Redesigning an antibody Fv against a Hyphomicrobiales lysozyme

Our target is a lysozyme from Hyphomicrobiales, with this sequence: MRKCLAAPDAVPDKPYVAFLSLSYNIGTGAFCGSTVARRANAGDFRGACNAIPMWNRAGGQVVPGLINRRADEQRLCLEGTR

We start from this antibody Fv, its heavy chain (HC) and light chain (LC) each numbered sequentially: VH: QVQLQESGPGLVKPSETLSLTCTVSGGSISGGGSNWGWIRQPPGKGLEWIGSIYPGGGTYYNPSLKSRVTISVDTSKNQFSLKMNSMTAADTAVYYCARLEFLRSKLRPSAAFPVIAYWGQGTLVTVSS VL: QSALTQPPSVSGAPGQRVAISCTGSSANIGDGKNLHWYQQLPRTAPKLLIYGSSNRPSGVPDRFSGSQSGTSASLVITGLQPEDEADYFCQSYDSDHEQYVFGTGTKVTVL

This is the structural model for those sequences.
């Protein structure tokens, strides 16, 4: 996950944990190419948090359990942008 | 202190590819916490961000330019570069290379701000027959 | 192309106060987006003047101050000096277009 971030030590704690949880679940390669990583690298941590729900598919299908996990990750992430 | 110097042709013909290089001195291009970027300024006009590249190799392009822009790094030469295809007269500008840094606020210590901290001197690129 | 709107020029006599506005939208200046100011002296590259709306880097005099409210920001120069004659640009990130955006620029003239 840190390889995907321009300044990993500049990421606030709660967004960092959320990004780590997402990266662990979807894989580092997918995280590096994600809108989440792109927005975080622009310094738009709130926008990065809001991109987390995009990752709700497995095998090309929407997975309800991923919807719930993304919502939890997003909520934690947004708490760290206030 | 980090210094940045642009090099490349000052004149490019229409439809050709611009190739610029930025040489970094006083610091390593592969050092953590910094992004490297290109900005341009048409004569007498404002600034336009072209794109940036970060230590992991990821690139970040202005969407209006993305289809014709490539930014790359050569760590062995401590350089990064810009290639821009299909140049037109509208691309005539001073081109700046830059180092972007995340600076922290003393008032909000959890806030970090990506800023263009260091600018090169700029190089004029004219697109003309 | 979304640009942040600035007045084209402002002027003041030495010692006076001038203010430069930077107006955008909820997608760039609003909602806690970063906003920065750059000073560009004649025929030179820009340099960072204010970051994060109100923070001064080392070496920037305290007569420069910045603020942000809603979708607008302001740079204030008090005690205007002849060397402050320059172009000033605000800069933010536009989440709708996923790009850094600059203001239209303001020329400060010292009378």

All the structures and binding outcomes here are computed, and none has been measured.

Step 1 makes HC Y60L/F102Y with LC Y100R, and the predicted effect is negative. The changes touch CDR-H2, CDR-H3 and CDR-L3, but neither design can be placed reliably on the target, so we have no contacts to interpret. The start remains our working design.

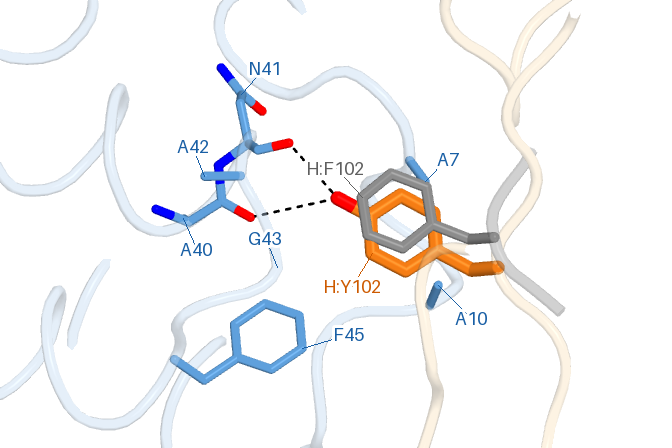
HC F102Y near target A7, A10, G43 and F45, with the old side chain gray, the new one orange and target residues blue. These views use one predicted model apiece and draw its polar contacts as dashes; the text follows the consensus of the predictions, so the two can differ.

In step 2 we try HC F102V/R104H, and computed binding goes down. CDR-H3 gives up a phenyl ring and a long, positively charged side chain. With the binding geometry still uncertain, we cannot say which matters, and we keep neither change.

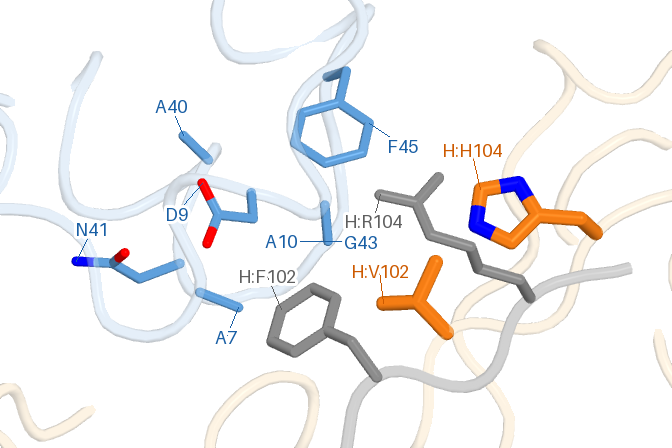
HC F102V/R104H with target A7, D9, A10 and F45.

Step 3, HC P114L, is predicted to stabilize the complex. The antibody now has a credible position on the target, with the new CDR-H3 leucine resting against target A42 and G43. Those small residues plausibly let a nonpolar side chain come close, and removing proline may also free the loop's backbone. This becomes the working design.

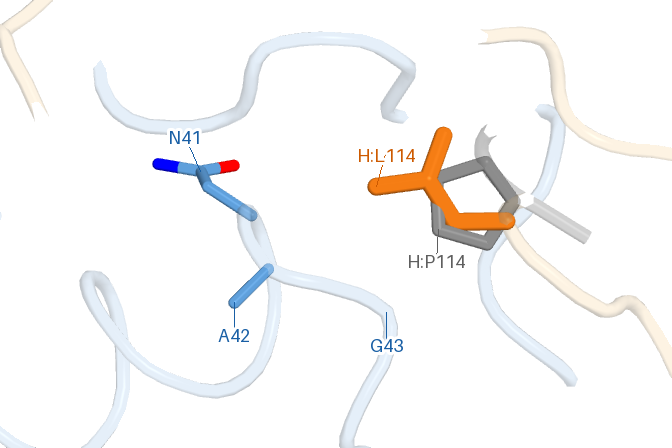
HC P114L beside target N41, A42 and G43.

Step 4 is HC F102K, and computed binding goes down sharply. The phenylalanine nestles among target A7, A10, G43 and F45, whereas the lysine variant has no dependable placement. That patch is nonpolar, so it probably favors a ring and offers little to offset burying a charge. We keep the phenylalanine.

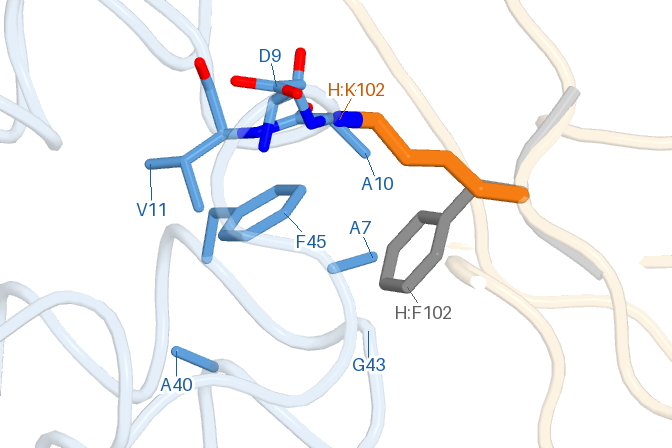
HC F102K laid onto the earlier design's pose, among target A7, A10, G43 and F45.

For step 5, HC G33M with LC Y93K, the predicted effect is strongly negative. Beforehand, HC G33 in CDR-H1 forms a backbone-to-backbone hydrogen bond with target A6, and LC Y93 in CDR-L3 lies against target A42 and D44. Afterward, the complex is poorly defined. Methionine may crowd a close approach, or lysine may be a poor substitute for the ring. Both are dropped.

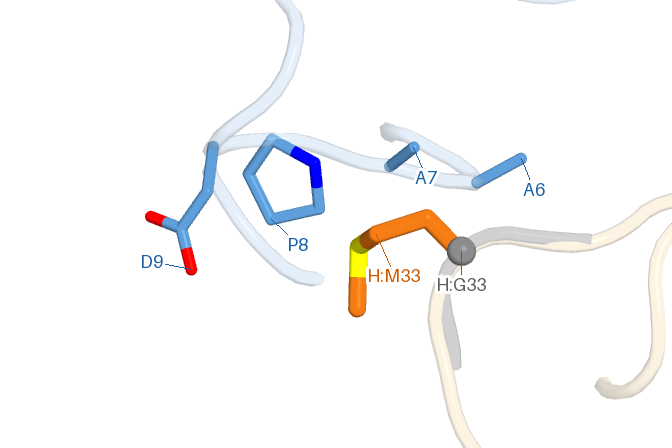
HC G33M superimposed on the earlier design's pose, near target A6, A7, P8 and D9.

Step 6 combines HC G32I/Y54A with LC N34Y and leaves computed binding about level. In CDR-H2, HC Y54 contacts target A6 and N41 and hydrogen-bonds to N41 and the C4 backbone, while alanine only grazes A6. HC position 32 trades a faint touch on target A6 for packing against P8, which may compensate. LC position 34 loses its slight contact with target G43. HC L114 also leaves that glycine, and HC N35 loses its bond to the target N41 backbone. The working design stays.

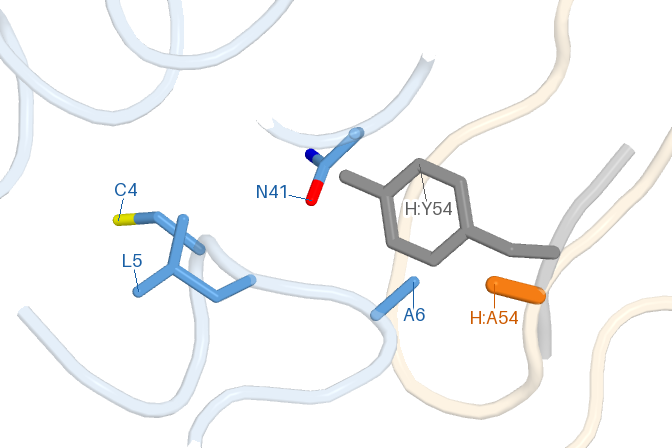
HC Y54A with target C4, L5, A6 and N41.

Step 7, HC N35Q/S110T/L114G, is predicted to destabilize the complex. In the working design, HC N35 bonds to the target N41 backbone, HC S110 brushes target P12, and HC L114 covers target A42 and G43. The variant cannot be placed with confidence. Given step 3, losing the leucine is a reasonable suspect, though it is not tested alone. We discard the set.

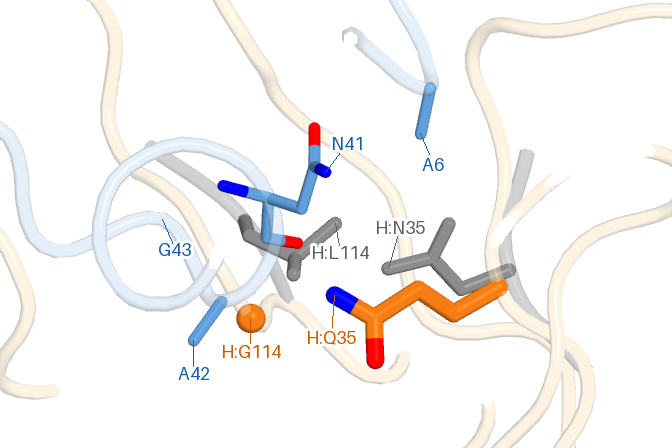
HC N35Q/L114G laid onto the earlier design's pose, with target A6, N41, A42 and G43.

With HC A112K in step 8, the predicted effect is neutral. Alanine and lysine both lean on target A10, so this CDR-H3 position seems to have room for a longer side chain. LC N34 gains contact with target D44, while the hydrogen bonds from HC G33 to target A6 and from HC R104 to target D9 disappear. We stay with alanine.

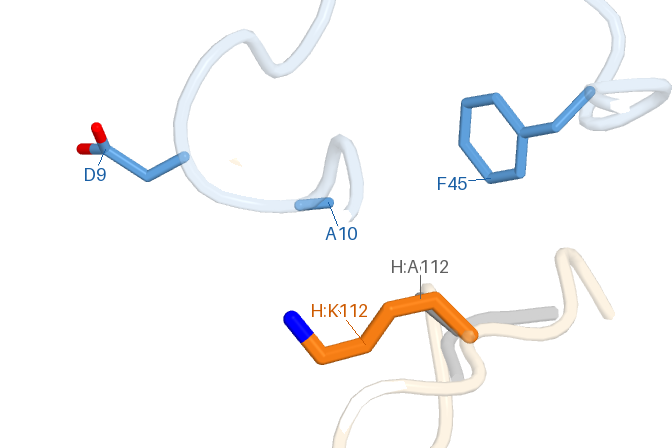
HC A112K near target D9, A10 and F45.

Step 9 brings LC Q99A/Y100R, and computed binding goes up. In CDR-L3, position 99 has no lasting target contact either way, and arginine hydrogen-bonds to the target A42 backbone just as tyrosine does. HC N35 loses its bond to target N41, and LC Y93 slips off target A42, so the contacts do not explain the gain. We carry both changes forward. Notice that LC Y100R also belongs to the unfavorable set in step 1: a combination's result need not apply to each member.

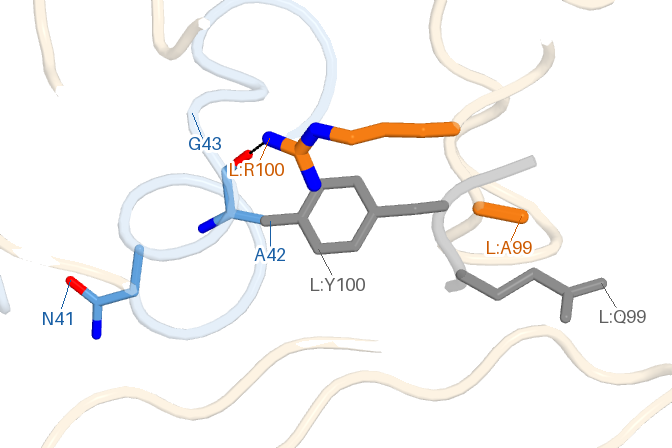
LC Q99A/Y100R beside target N41, A42 and G43.

Step 10 makes HC F102V alone, and it is predicted to destabilize the complex severely. The ring's fit against target A7, A10, G43 and F45 gives way to an uncertain arrangement. Valine is nonpolar, so charge cannot be the whole story at this position. The patch probably needs the reach and broad face of phenylalanine, which we retain.

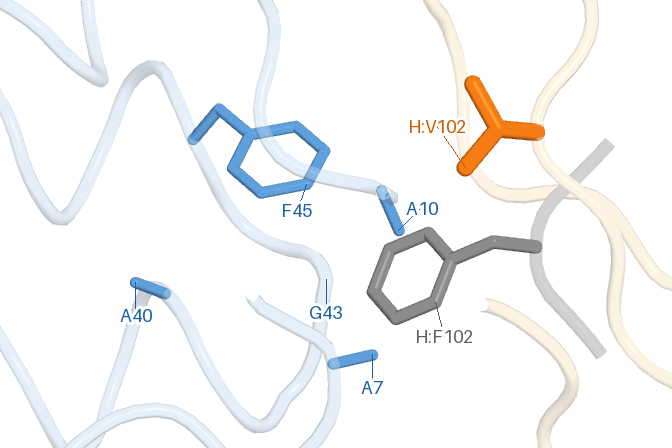
HC F102V among target A7, A10, G43 and F45.

In step 11, HC G33E/R104K with LC Y93S, computed binding goes far down. HC G33 starts out bonded to the target A6 backbone, HC R104 bonds to the target D9 backbone and touches A10, and LC Y93 meets target D44. No trustworthy placement survives. As in step 5, the glycine and tyrosine are replaced together, so we cannot divide the blame. Nothing is kept.

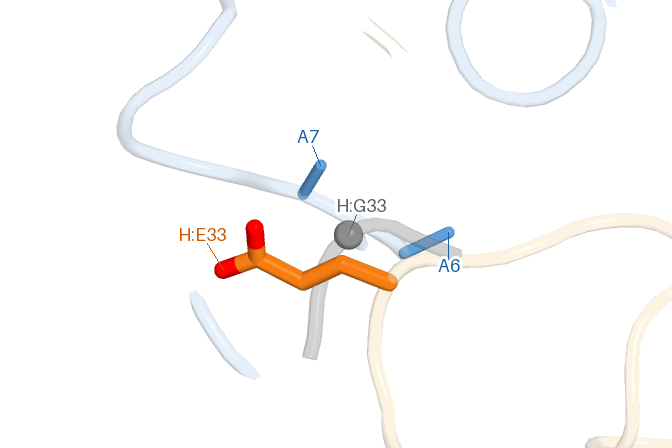
HC G33E next to target A6 and A7.

Step 12 joins HC G58L/S110N with LC D31R, and the predicted effect is positive. In CDR-H2, leucine reaches target N41, where glycine has no steady contact. In CDR-H3, asparagine settles against target D13, where serine only skims P12. LC R31 in CDR-L1 keeps a backbone hydrogen bond to target R46 and adds packing there, but sits near the like charge of target R39.

Meanwhile, HC Y54 gains a bond to the target N41 backbone, LC Y93 regains target A42, and LC K33 loses a salt bridge with target D44. The added packing may outweigh the electrostatic costs. All three changes enter the working design.

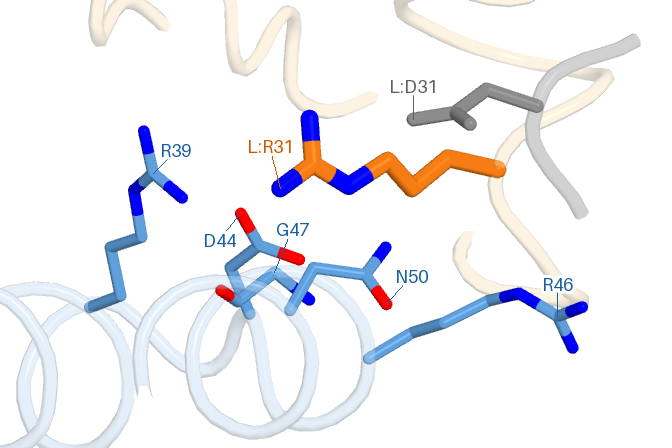
LC D31R with target R39, D44 and R46.

Step 13, HC L107V/A111I with LC R31D, is predicted to stabilize the complex. The restored aspartate only just reaches target R46, but the like-charge pairing with target R39 is gone. In CDR-H3, position 107 makes no steady contact before or after. Isoleucine extends alanine's light touch on target P12 to G80, T81 and R82, and HC N110 now rests on target P12 too. Less repulsion or a closer loop fit could be responsible, and we adopt the whole set.

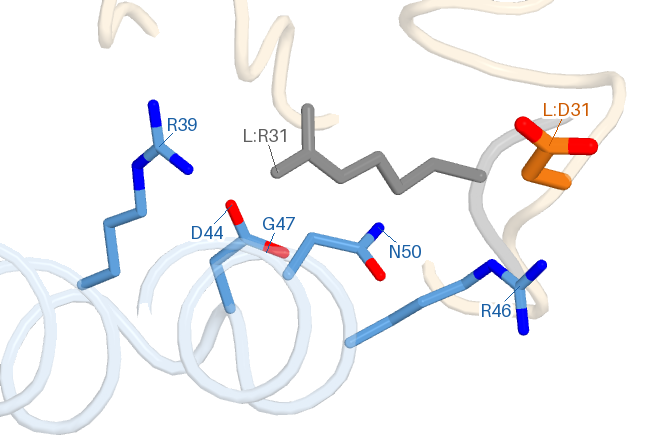
LC R31D with target R39, D44 and R46.

For step 14 we make HC Y60T with LC D31E, and computed binding goes down steeply. HC Y60 in CDR-H2 lies across target R38, N41 and A42 and hydrogen-bonds to the R38 and A42 backbones. Threonine keeps none of this, and neighboring HC T59 loses its backbone bond to target R38. The glutamate turns a faint contact with target R46 into a salt bridge, apparently far too little to replace the tyrosine. We reject the pair.

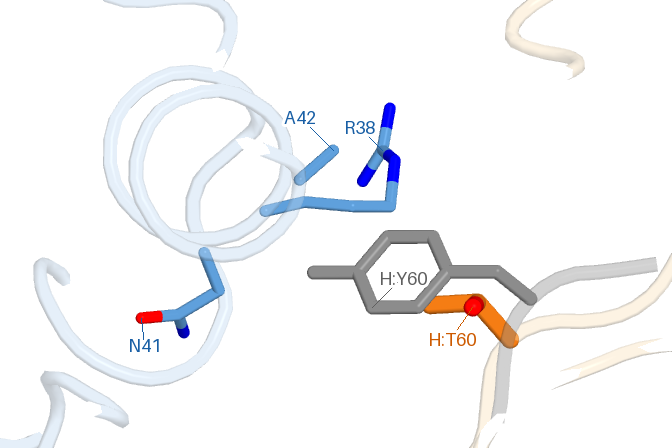
HC Y60T beside target R38, N41 and A42.

Step 15 is HC A112S/L114Y with LC R100K, and its predicted effect is very negative. The original residues supply, respectively, packing on target A10, packing on target A42 and G43, and a bond to the target A42 backbone. The variant has no reliable binding geometry. Tyrosine may be too bulky for the leucine's place, although either other change could contribute. The working design stands.

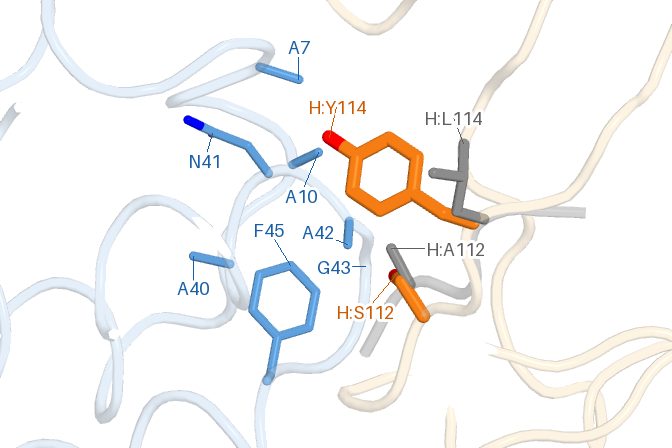
HC A112S/L114Y near target A10, A42, G43 and F45.

Step 16 returns to HC A112K in the updated design, and computed binding holds roughly steady. Lysine preserves the contact with target A10 and bonds to the target D9 backbone, while HC R104 loses its own bond there. HC I111 moves onto target T81, and HC N110 loses a bond to the target D13 backbone. This looks like an even trade, and alanine stays.

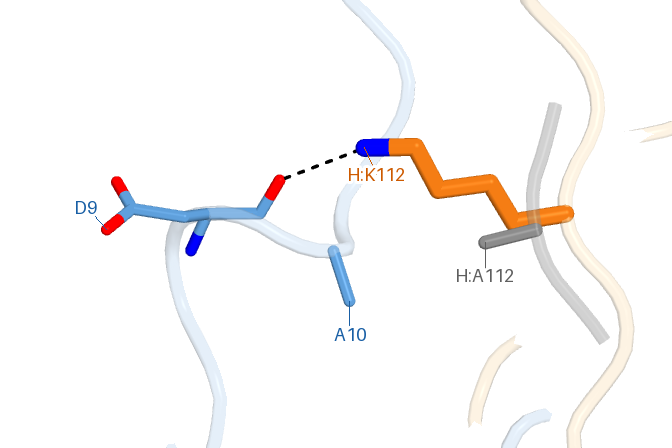
HC A112K next to target D9 and A10.

Step 17, HC N110Y/F113Y, is predicted to destabilize the complex greatly. The asparagine fits against target P12 and D13 and bonds to the D13 backbone. Tyrosine abandons those contacts for a bond to the target R82 backbone, perhaps because it is too large for the original site. HC position 113 has no persistent target contact in either form, though it could affect the shape of CDR-H3. LC K33 gains contact with target D44, but we keep neither change.

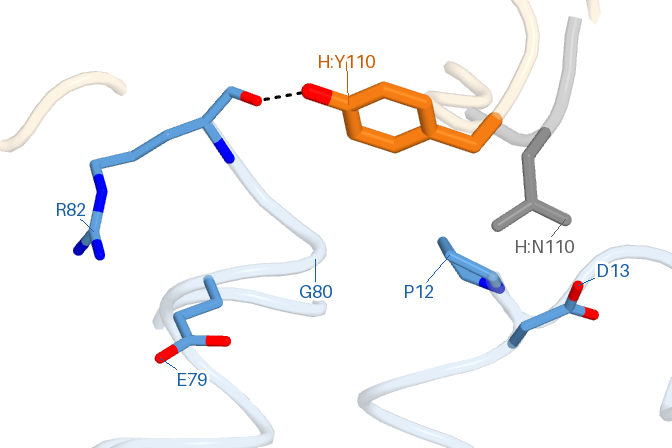
HC N110Y with target P12, D13 and R82.

In step 18, LC Y93F leaves computed binding essentially unchanged. Without its hydroxyl, the ring stays against target D44 but leaves A42. Nearby, LC D96 gains a salt bridge with target R39, and LC E98 gains packing against target R38. The hydroxyl seems dispensable, but with no predicted benefit we keep tyrosine.

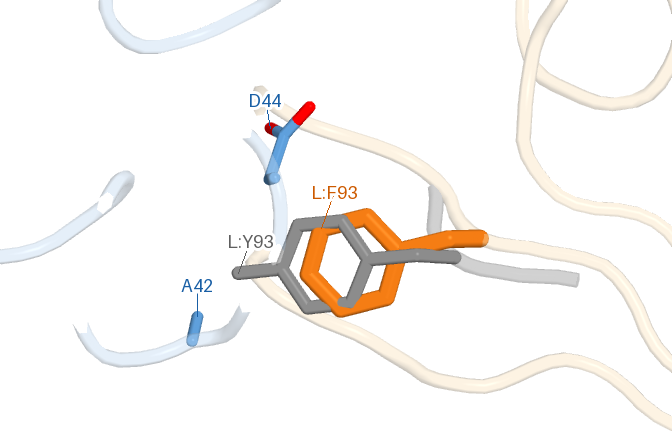
LC Y93F beside target A42 and D44.

The best design overall is the one from step 13, carrying HC G58L/L107V/S110N/A111I/P114L and LC Q99A/Y100R. Its predicted binding is far better than that of the start, and its interface is modelled with moderate confidence.

Here is its sequence: VH: QVQLQESGPGLVKPSETLSLTCTVSGGSISGGGSNWGWIRQPPGKGLEWIGSIYPGGLTYYNPSLKSRVTISVDTSKNQFSLKMNSMTAADTAVYYCARLEFLRSKVRPNIAFLVIAYWGQGTLVTVSS VL: QSALTQPPSVSGAPGQRVAISCTGSSANIGDGKNLHWYQQLPRTAPKLLIYGSSNRPSGVPDRFSGSQSGTSASLVITGLQPEDEADYFCQSYDSDHEARVFGTGTKVTVL

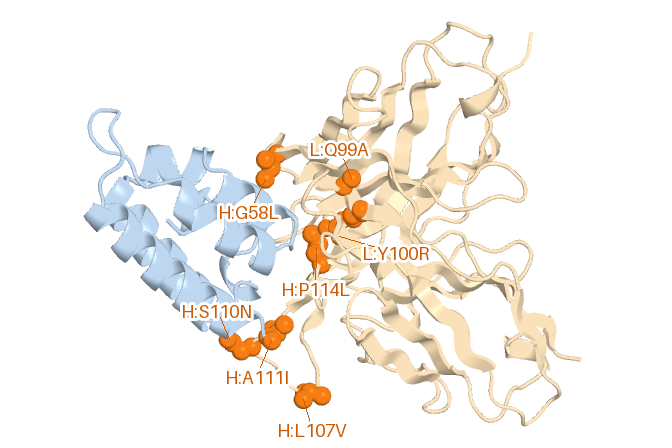
The whole final complex, with the target pale blue, the binder pale orange and side chains that differ from the start as orange spheres.

So what does this target want from a binder? The predictions favor well-fitted nonpolar side chains over its small residues, surrounded by hydrogen bonds to its backbone. The clearest evidence, from single changes, supports phenylalanine at HC 102 against target A7, A10, G43 and F45, and leucine at HC 114 over target A42 and G43.

Combined changes point to tyrosine at HC 60, which both packs and hydrogen-bonds along the target helix from R38 to A42, and to a compact polar asparagine at HC 110 beside target P12 and D13. They also support keeping glycine at HC 33 and an aromatic ring at LC 93. Around this core, HC Y54 and HC L58 cover target N41, LC R100 bonds to the target A42 backbone, and LC E98 pairs with target R38, although their individual worth is untested. HC 112 accepts alanine or lysine.

The predictions argue against a charged or smaller residue at HC 102 and, less directly, against glycine or tyrosine at HC 114, a shorter side chain at HC 60, or a bulky ring at HC 110. Above all, they favor preserving the central packing, since a new salt bridge at the edge does not appear to make up for its loss.